Changing an antibody Fv against ribosomal protein bL12

The target is large ribosomal subunit protein bL12 from Actinomycetes: MHAEPRAWSSTGAAARARRNEELLHSIEEMSLIDLADFVRAFEARFDVVSAGAPTVVSASGESAPAIEQQDEFDVVLQDAGNQKLRVIREVRALTNLGLSEAKDLVDSTPRPLLSKVSRETAERAKSQLERAGASVEVR

The starting Fv, with its heavy chain (HC) and light chain (LC) each numbered sequentially: VH: EVKLEESGGGLVQPGGSMKLSCAASGFAFSEYFMDWVRQSPEKGLEWVAEIQDEFYDYAIHYAESVKGRFTVSRDDSKSSVYLQMNSLRAEDTGIYYCSGGAKKYWGQGTLVTVSA VL: QVVLTQSPGIMSASPGEKVTITCSASSSVLLMYWFQQKPGTSPKLWIYSTSNLASGVPARFRGSGSGTSYSLTISRMEAEDAATYYCQQIHNYPHTFGGGTKLEIK

Folding the sequences together gives this model.
Amino acid sequence: MHAEPRAWSSTGAAARARRNEELLHSIEEMSLIDLADFVRAFEARFDVVSAGAPTVVSASGESAPAIEQQDEFDVVLQDAGNQKLRVIREVRALTNLGLSEAKDLVDSTPRPLLSKVSRETAERAKSQLERAGASVEVR
Amino acid sequence: EVKLEESGGGLVQPGGSMKLSCAASGFAFSEYFMDWVRQSPEKGLEWVAEIQDEFYDYAIHYAESVKGRFTVSRDDSKSSVYLQMNSLRAEDTGIYYCSGGAKKYWGQGTLVTVSA
Amino acid sequence: QVVLTQSPGIMSASPGEKVTITCSASSSVLLMYWFQQKPGTSPKLWIYSTSNLASGVPARFRGSGSGTSYSLTISRMEAEDAATYYCQQIHNYPHTFGGGTKLEIK
């Protein structure tokens, strides 16, 4: 993935190796949109498609969706609300817990409900529980 | 300590009937869904039926292949689940397991052979 | 109904190798379950809710995925991991299992 004689400038090889280690820090300070734009431009310029995850080469913060800062999420039941029986039904549908286990979970909020799931899965579970009247956080 | 024990399997002719039982102990049986799952060399594991607990009014669901022929039931006072199988076919041959406790607990299985 | 297709159907792995077993669903499912079965024994719950190890499952196992694509990974194959692994979905009726992946040690 090293730079070539295009009009684009690239960092030197030694500096690039060092910058790879600095990349994590820079990403923390920069927006996801900036990083995603850079990765898309990189892929277009070099006619490559990263297998699973793009890399970034700039000191500017960039985060492509493929190197998302977080790819595992927890679903936390923050409060069961006023319709505890409906929330218990949804908790059991999501977890297949026994009735007493689900009641204990719902009565002892805030409690983690799912762990290490994708954003898509976490948001679907959150929507399902919120329709029953619960307050839910995706972390 | 937790035990699920299936019984009632054996040899039966096509078109025949058979009733399986599953006796549970060591966990709060009445608070969980219970499932019947069968296994054959040809199809591997196949879900057969689910019966839910009283909180869900004992709702029942069946695999399409057994709907209308099989009836699942439970008796919480005996911690038991049953599978009445009617109009048996050769393709119903297999080992029948009961499962519960959020799929943590499985019996040893009982063999059902449907053959002329 | 949701068809679960496991790949590969059979595979071998040497001790210490990384193993990945996949489960592809014909339509999106919310969560995936995995079971381990050894010859002459009942299935054992191995991974529940996509990513959570059942009690007693070694930490070298990992479950992941979402939507239509799920996997079970063993970071370092051990001889005792040789078994057949099944995926199952339970959020759409009828519930369905994958066809199984037989994992052999070699």
């Amino acid at each position: 993935m090293h730079a070539e004689p295009r009009a684009w400038s690239s960092t030197g090889a030694a500096a690039r190796a060092r910058r790879n280690e600095e990349l994590l820090h820079s990403i923390e300070e920069m927006s996801l949109i900036d990083l995603a734009d850079f990765v898309r431009a990189f892929e277009a310029r070099f006619d490559v498609v990263s297998a699973g995850a793009p890399t970034v080469v700039s000191a500017s913060g960039e985060s492509a969706p493929a190197i998302e800062q977080q790819d595992e999420f927890d679903v936390v039941l923050q409060d069961a609300g006023n319709q505890k029986l409906r929330v218990i039904r949804e908790v059991r549908a999501l977890t297949n817990l026994g009735l007493s286990e689900a009641k204990d979970l719902v009565d002892s909020t805030p409690r983690p409900l799912l762990s290490k799931v994708s954003r898509e899965t976490a948001e679907r579970a959150k929507s399902q529980l919120e329709r029953a009247g619960a307050s839910v956080e995706v972390r | 300590e937790v035990k699920l024990e299936e019984s009632g399997g054996g040899l039966v002719q096509p078109g025949g009937s058979m009733k399986l039982s599953c006796a549970a102990s060591g966990f709060a049986f009445s608070e969980y869904f219970m499932d019947w799952v069968r296994q054959s060399p040809e199809k591997g594991l196949e879900w057969v039926a689910e019966i839910q607990d009283e909180f869900y009014d004992y709702a029942i669901h069946y695999a399409e292949s057994v709907k209308g022929r099989f009836t699942v039931s439970r008796d919480d006072s005996k911690s038991s689940v049953y599978l009445q199988m009617n109009s048996l076919r050769a393709e119903d041959t297999g080992i029948y397991y009961c499962s519960g406790g959020a799929k943590k607990y499985w019996g040893q299985g009982t063999l059902v052979t449907v053959s002329a | 109904q949701v068809v679960l297709t496991q790949s590969p159907g059979i595979m071998s792995a040497s001790p210490g190798e990384k193993v990945t077993i996949t489960c592809s669903a014909s339509s999106s499912v919310l969560l995936m379950y995995w079971f381990q079965q050894k010859p002459g024994t009942s299935p054992k719950l191995w991974i529940y809710s996509t990513s959570n190890l059942a009690s007693g499952v070694p930490a070298r196992f990992r479950g992941s995925g979402s939507g239509t694509s799920y996997s079970l990974t063993i970071s370092r194959m051990e001889a005792e991991d040789a078994a057949t692994y099944y995926c199952q979905q339970i959020h759409n009726y009828p519930h369905t299992f994958g066809g199984g992946t037989k994992l052999e040690i070699k």

All structures and outcomes here are model predictions, and none has been measured in an experiment.

Trial 1 makes LC V29A in CDR-L1, and the design ranks lower than the start, which remains the parent (the best design so far). The valine's backbone hydrogen-bonds to target R124, whereas the alanine only grazes that residue. The pose shifts, and HC F55 loses its contacts with target R89. New packing of HC Y56 on target R89 and LC L31 on target L94 apparently does not compensate.

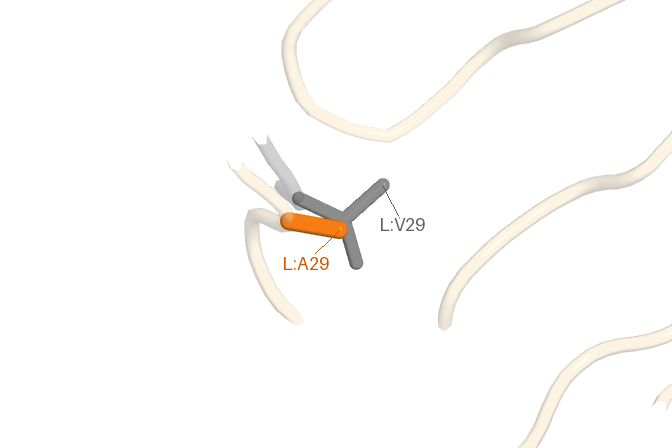
LC V29A, with the old side chain in gray and the new in orange; target residues, blue in close-ups, are too distant to appear here. The close-ups each come from a single predicted structure, whose polar contacts are dashed; some don't hold up in repeat predictions, and the text doesn't count them.

Trial 2 pairs HC Y32F in CDR-H1 with LC S28T in CDR-L1, for a large predicted loss. In the parent, the tyrosine lies against target L97 and G98 and hydrogen-bonds to target E101, while the serine hydrogen-bonds to target R124. The variant cannot be placed reliably on the target, so there are no new contacts to read, and this trial alone cannot divide the blame.

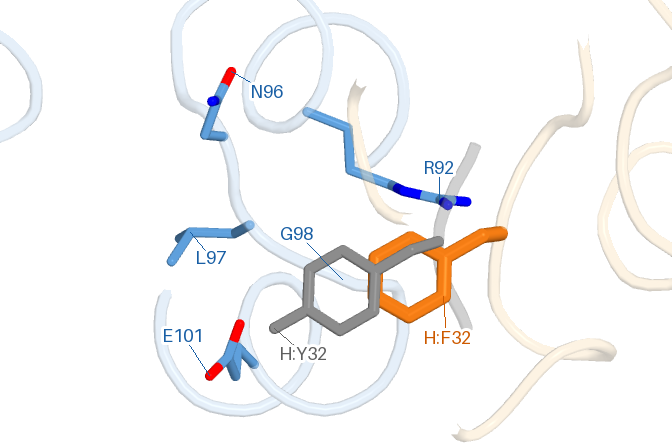
HC Y32F beside target R92, N96, L97, G98 and E101.

Trial 3 combines LC V29A with LC H95K in CDR-L3, and the pair ranks higher. This time the alanine keeps the backbone hydrogen bond to target R124. The backbone of LC L30 gains a hydrogen bond to target T121, LC H91 gains one to the backbone of target L94, and HC Y56 settles against target R89.

Since LC V29A alone ranks lower, LC H95K appears to make the difference, by itself or together with the alanine. Its effect is presumably indirect, as neither histidine nor lysine holds a lasting contact with the target. Both changes enter the parent.

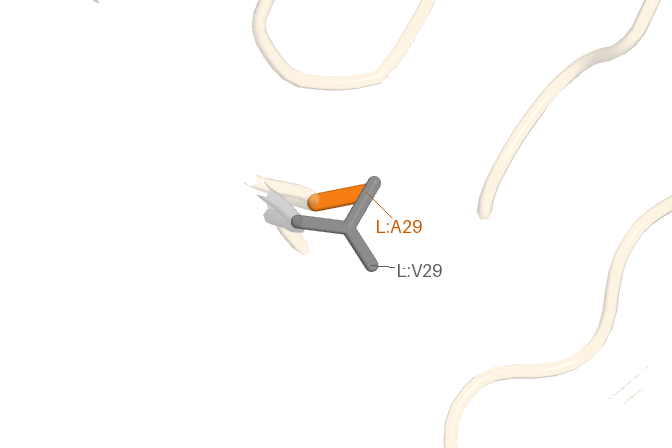
LC V29A, with no target residue near enough to show.

In trial 4, HC M34I in CDR-H1 leaves the ranking about level. Neither methionine nor isoleucine engages the target consistently, so this exchange of hydrophobic side chains seems to matter little to the interface. The parent keeps methionine.

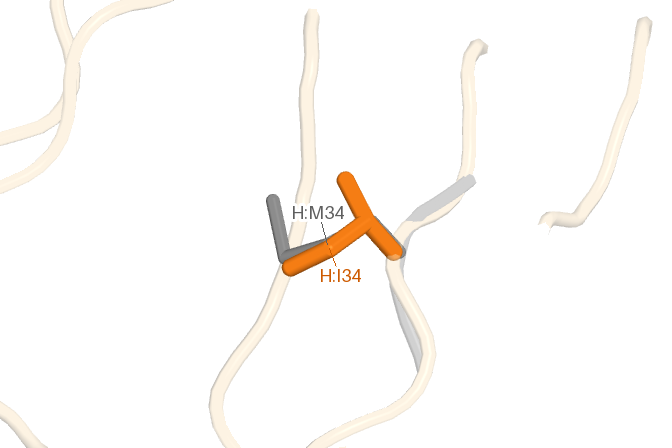
HC M34I, with no target residue in drawing range.

Trial 5, HC K104M in CDR-H3, brings a predicted loss. The lysine only brushes target E101, and the methionine is just as loosely associated with target N96. The pose moves, however, taking HC A102 off target N96 and breaking the bond from LC H91 to the backbone of target L94. A positive charge near the target's glutamate may help orient the loop even without a firm contact. The lysine stays.

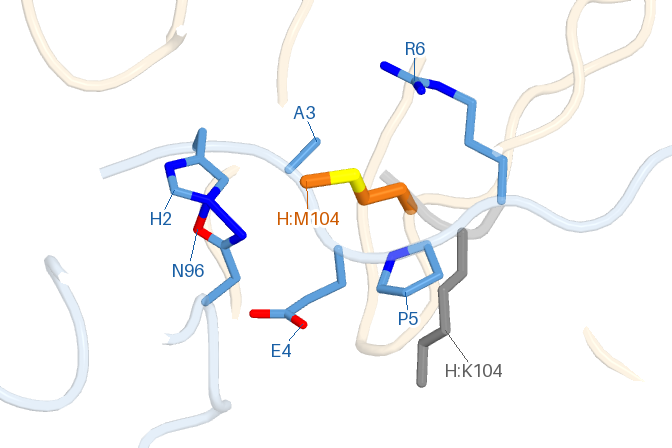
HC K104M, with the old binder overlaid on the new pose, near target N96 and target H2 through R6.

Trial 6 makes HC Y32F alone, and it ranks far lower. The parent's tyrosine rests on target G98 and hydrogen-bonds to target E101. Phenylalanine lacks only the hydroxyl, yet the prediction no longer settles on a trustworthy pose. This change is enough to account for trial 2, and it suggests that a wholly nonpolar ring suits this spot poorly. It is not kept.

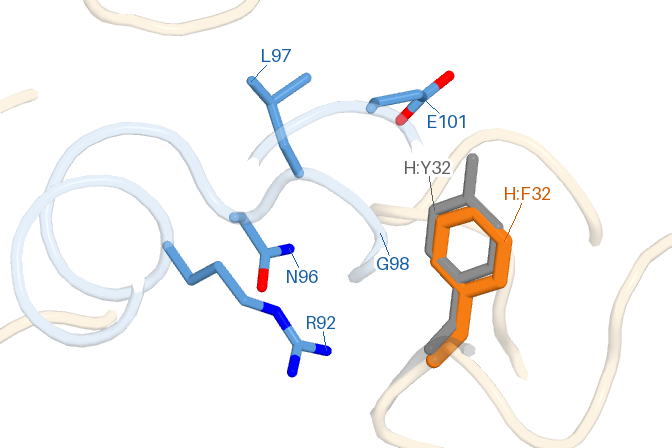
HC Y32F among target R92, N96, L97, G98 and E101.

With LC S51V in CDR-L2, trial 7 ranks lower than the parent. Serine hydrogen-bonds to the backbone of target S115 and K116, in a strand, and also packs against that lysine. Valine preserves the packing but has no hydroxyl to offer the strand, which probably explains the result. HC F55 gains contact with target L85, but the change is dropped.

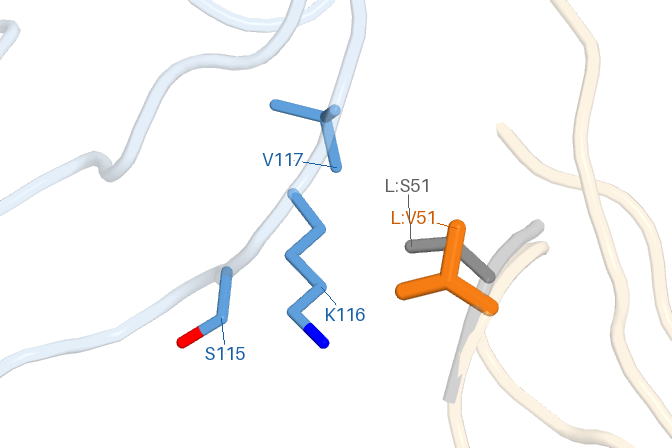
LC S51V next to target S115, K116 and V117.

Trial 8 joins LC A29G to LC S51K, and the predicted loss is large. The glycine backbone bonds to target T121 as well as R124. The lysine, like valine before it, lies against target K116 without the serine's bonds to the strand.

In the shifted pose, LC S28 and L30 lose their hold on target R124, and LC H91 trades a bond to the backbone of target A93 for packing on target R124. There is also new packing on target L85 and L114. The missing serine probably contributes, though a more flexible glycine may share the blame. The parent stands.

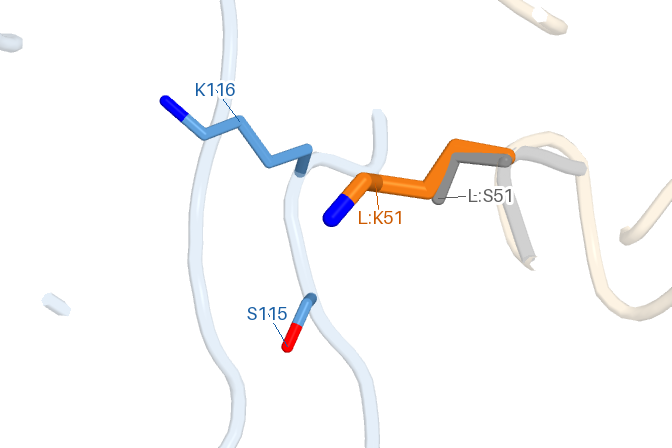
LC S51K by target S115 and K116, with the old binder superposed on the new pose.

Trial 9 introduces HC F33W in CDR-H1 and yields a predicted gain. Phenylalanine skims target R92 and N96, and tryptophan does the same while just reaching target A93. The larger ring may fill the space beside this helix better, but such faint contacts do not really explain the result. Tryptophan is carried forward.

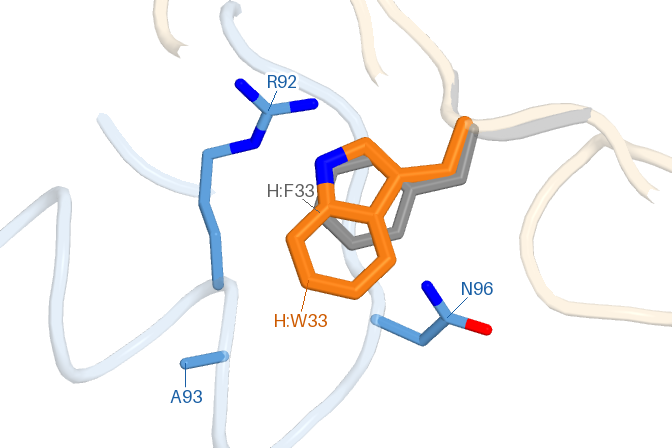
HC F33W alongside target R92, A93 and N96.

Trial 10 repeats HC M34I on the new parent, with essentially no change in rank. Even with tryptophan next door, neither residue makes a stable contact with the target. Methionine again remains.

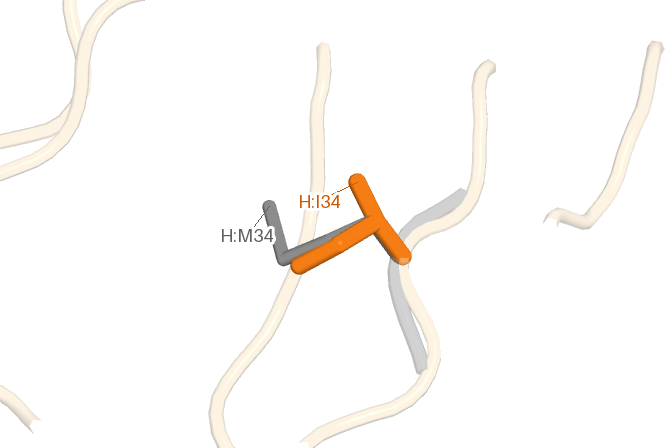
HC M34I, too far from the target for any of its residues to be drawn.

Trial 11 couples the reversion HC W33F with HC Y56D in CDR-H2, and it ranks about the same as the parent. The tyrosine packs against target R89 and R92 and bonds to the backbone of the former, while aspartate forms salt bridges with these arginines. The restored phenylalanine leans on target R92, HC F55 meets target L85, and LC N52 bonds to the backbone of target S115. Favorable charge pairing may offset giving up tryptophan, but the aspartate is not tested alone. Neither change is adopted.

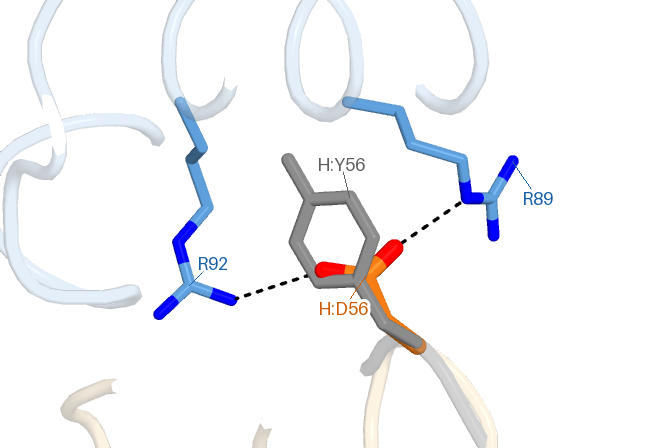
HC Y56D with target R89 and R92, the old binder laid over the new pose.

In trial 12, HC Y32N comes out roughly even. Asparagine gives up the tyrosine's packing on target L97 and G98 and its hydrogen bond to target E101, leaving only glancing contact with target R92 and G98. That bond is therefore dispensable, at least in this parent, and its absence cannot by itself explain the phenylalanine result. One reading is that the site tolerates polar side chains of different sizes better than a bare ring. The parent retains tyrosine.

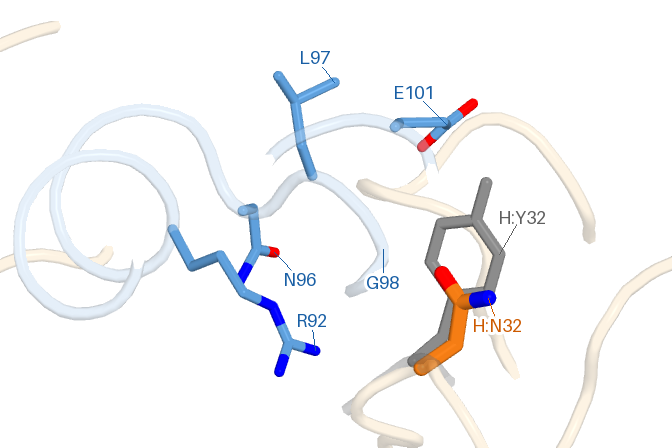
HC Y32N near target R92, N96, L97, G98 and E101.

Trial 13 makes HC Y56Q, which ranks higher. Glutamine only lightly touches target R89 and R92, surrendering the tyrosine's packing and its hydrogen bond. As the pose adjusts, HC W33 packs against target R92, HC F55 reaches target L85, and HC K103 hydrogen-bonds to target N96, while LC L30 loses its packing on target T121. The predicted gain may come from removing a bulky ring so that its neighbors can seat better. This design becomes the parent.

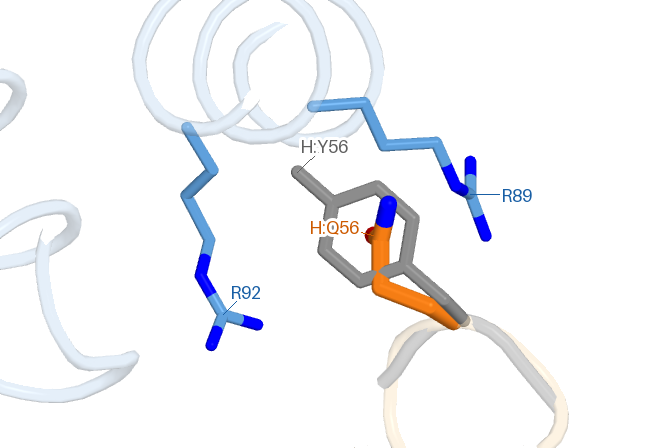
HC Y56Q beside target R89 and R92, with the old binder aligned to the new pose.

Trial 14 brings together HC D53E in CDR-H2 and LC L31M in CDR-L1, giving a large predicted loss. Glutamate maintains the salt bridge to target R92, and methionine contacts target L114 where leucine contacted target T121. The pose shifts, so that LC S28 bonds to target E120 and LC L30 packs against target T121, but the bonds from HC Y32 to target E101 and from LC N52 to the backbone of target S115 disappear. Either longer side chain could be pushing the Fv out of register. Both are discarded.

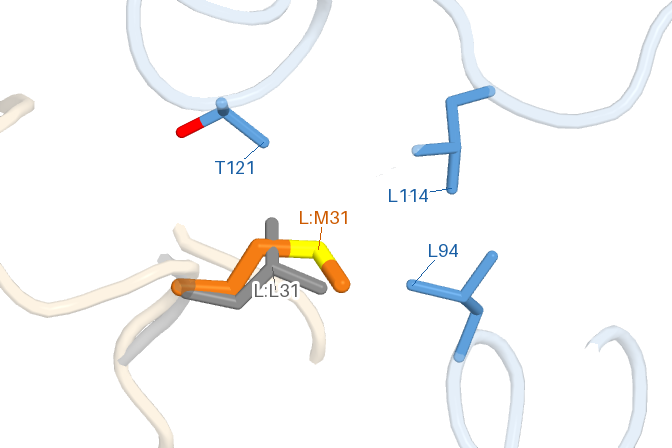
LC L31M with target L94, L114 and T121, the old binder overlaid on the new pose.

Trial 15 combines HC F55L in CDR-H2 with LC L30V in CDR-L1, and the design ranks far lower. In the parent, the phenylalanine sits on a largely hydrophobic patch of target L85, I88, R89 and L99. LC L30 lies against target R124 and bonds through its backbone to target T121. The variant has no dependable pose. Smaller side chains plausibly cover these surfaces less well, but the two effects cannot be separated, and neither change is kept.

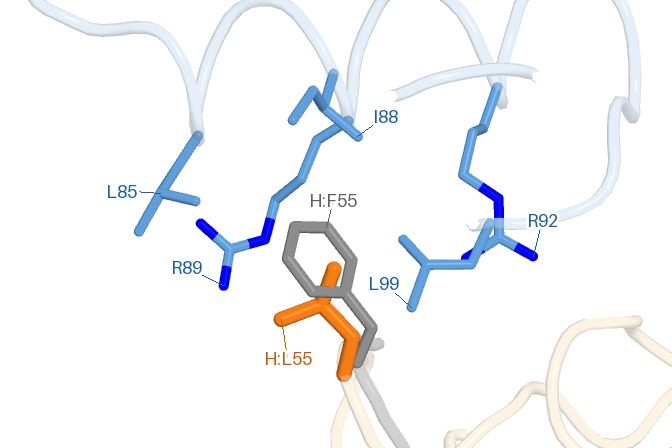
HC F55L, with the variant placed on the earlier design's pose, among target L85, I88, R89, R92 and L99.

The best design is the one from trial 13, which ranks far higher than the start and has a confidently predicted interface. It carries HC F33W, HC Y56Q, LC V29A and LC H95K.

Its sequence: VH: EVKLEESGGGLVQPGGSMKLSCAASGFAFSEYWMDWVRQSPEKGLEWVAEIQDEFQDYAIHYAESVKGRFTVSRDDSKSSVYLQMNSLRAEDTGIYYCSGGAKKYWGQGTLVTVSA VL: QVVLTQSPGIMSASPGEKVTITCSASSSALLMYWFQQKPGTSPKLWIYSTSNLASGVPARFRGSGSGTSYSLTISRMEAEDAATYYCQQIHNYPKTFGGGTKLEIK

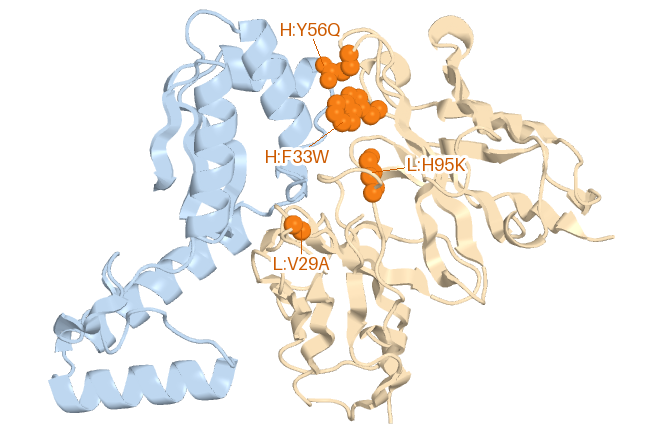
The whole final complex, with the target in pale blue, the binder in pale orange and the side chains that differ from the start as orange spheres.

Against this target, the predictions favor a heavy chain that covers the helix around target R92 and the loop after it. HC F55 supplies an aromatic ring for the hydrophobic patch, while HC D53 offers a short acidic side chain and HC W33 a large ring to target R92. HC E31 hydrogen-bonds to target R92, L99 and S100, partly through its backbone. HC Y32 bonds to target E101, and HC A102 and K103 meet target N96. Glutamine is favored over tyrosine at HC 56, and lysine over methionine at HC 104.

On the light chain, the predictions favor a small hydrogen-bonding side chain at LC 51, where serine joins LC N52 in engaging the backbone of the target strand. LC S28 through L31 hold target T121 and R124, LC H91 meets target A93 and L94, and framework LC R62 pairs with target E72. Alanine at LC 29 is favored only in the company of lysine at LC 95.

The predictions argue against phenylalanine at HC 32, although asparagine is tolerated, and against removing the hydroxyl at LC 51. They also disfavor lengthening HC D53 and LC L31 together, or trimming HC F55 and LC L30 together.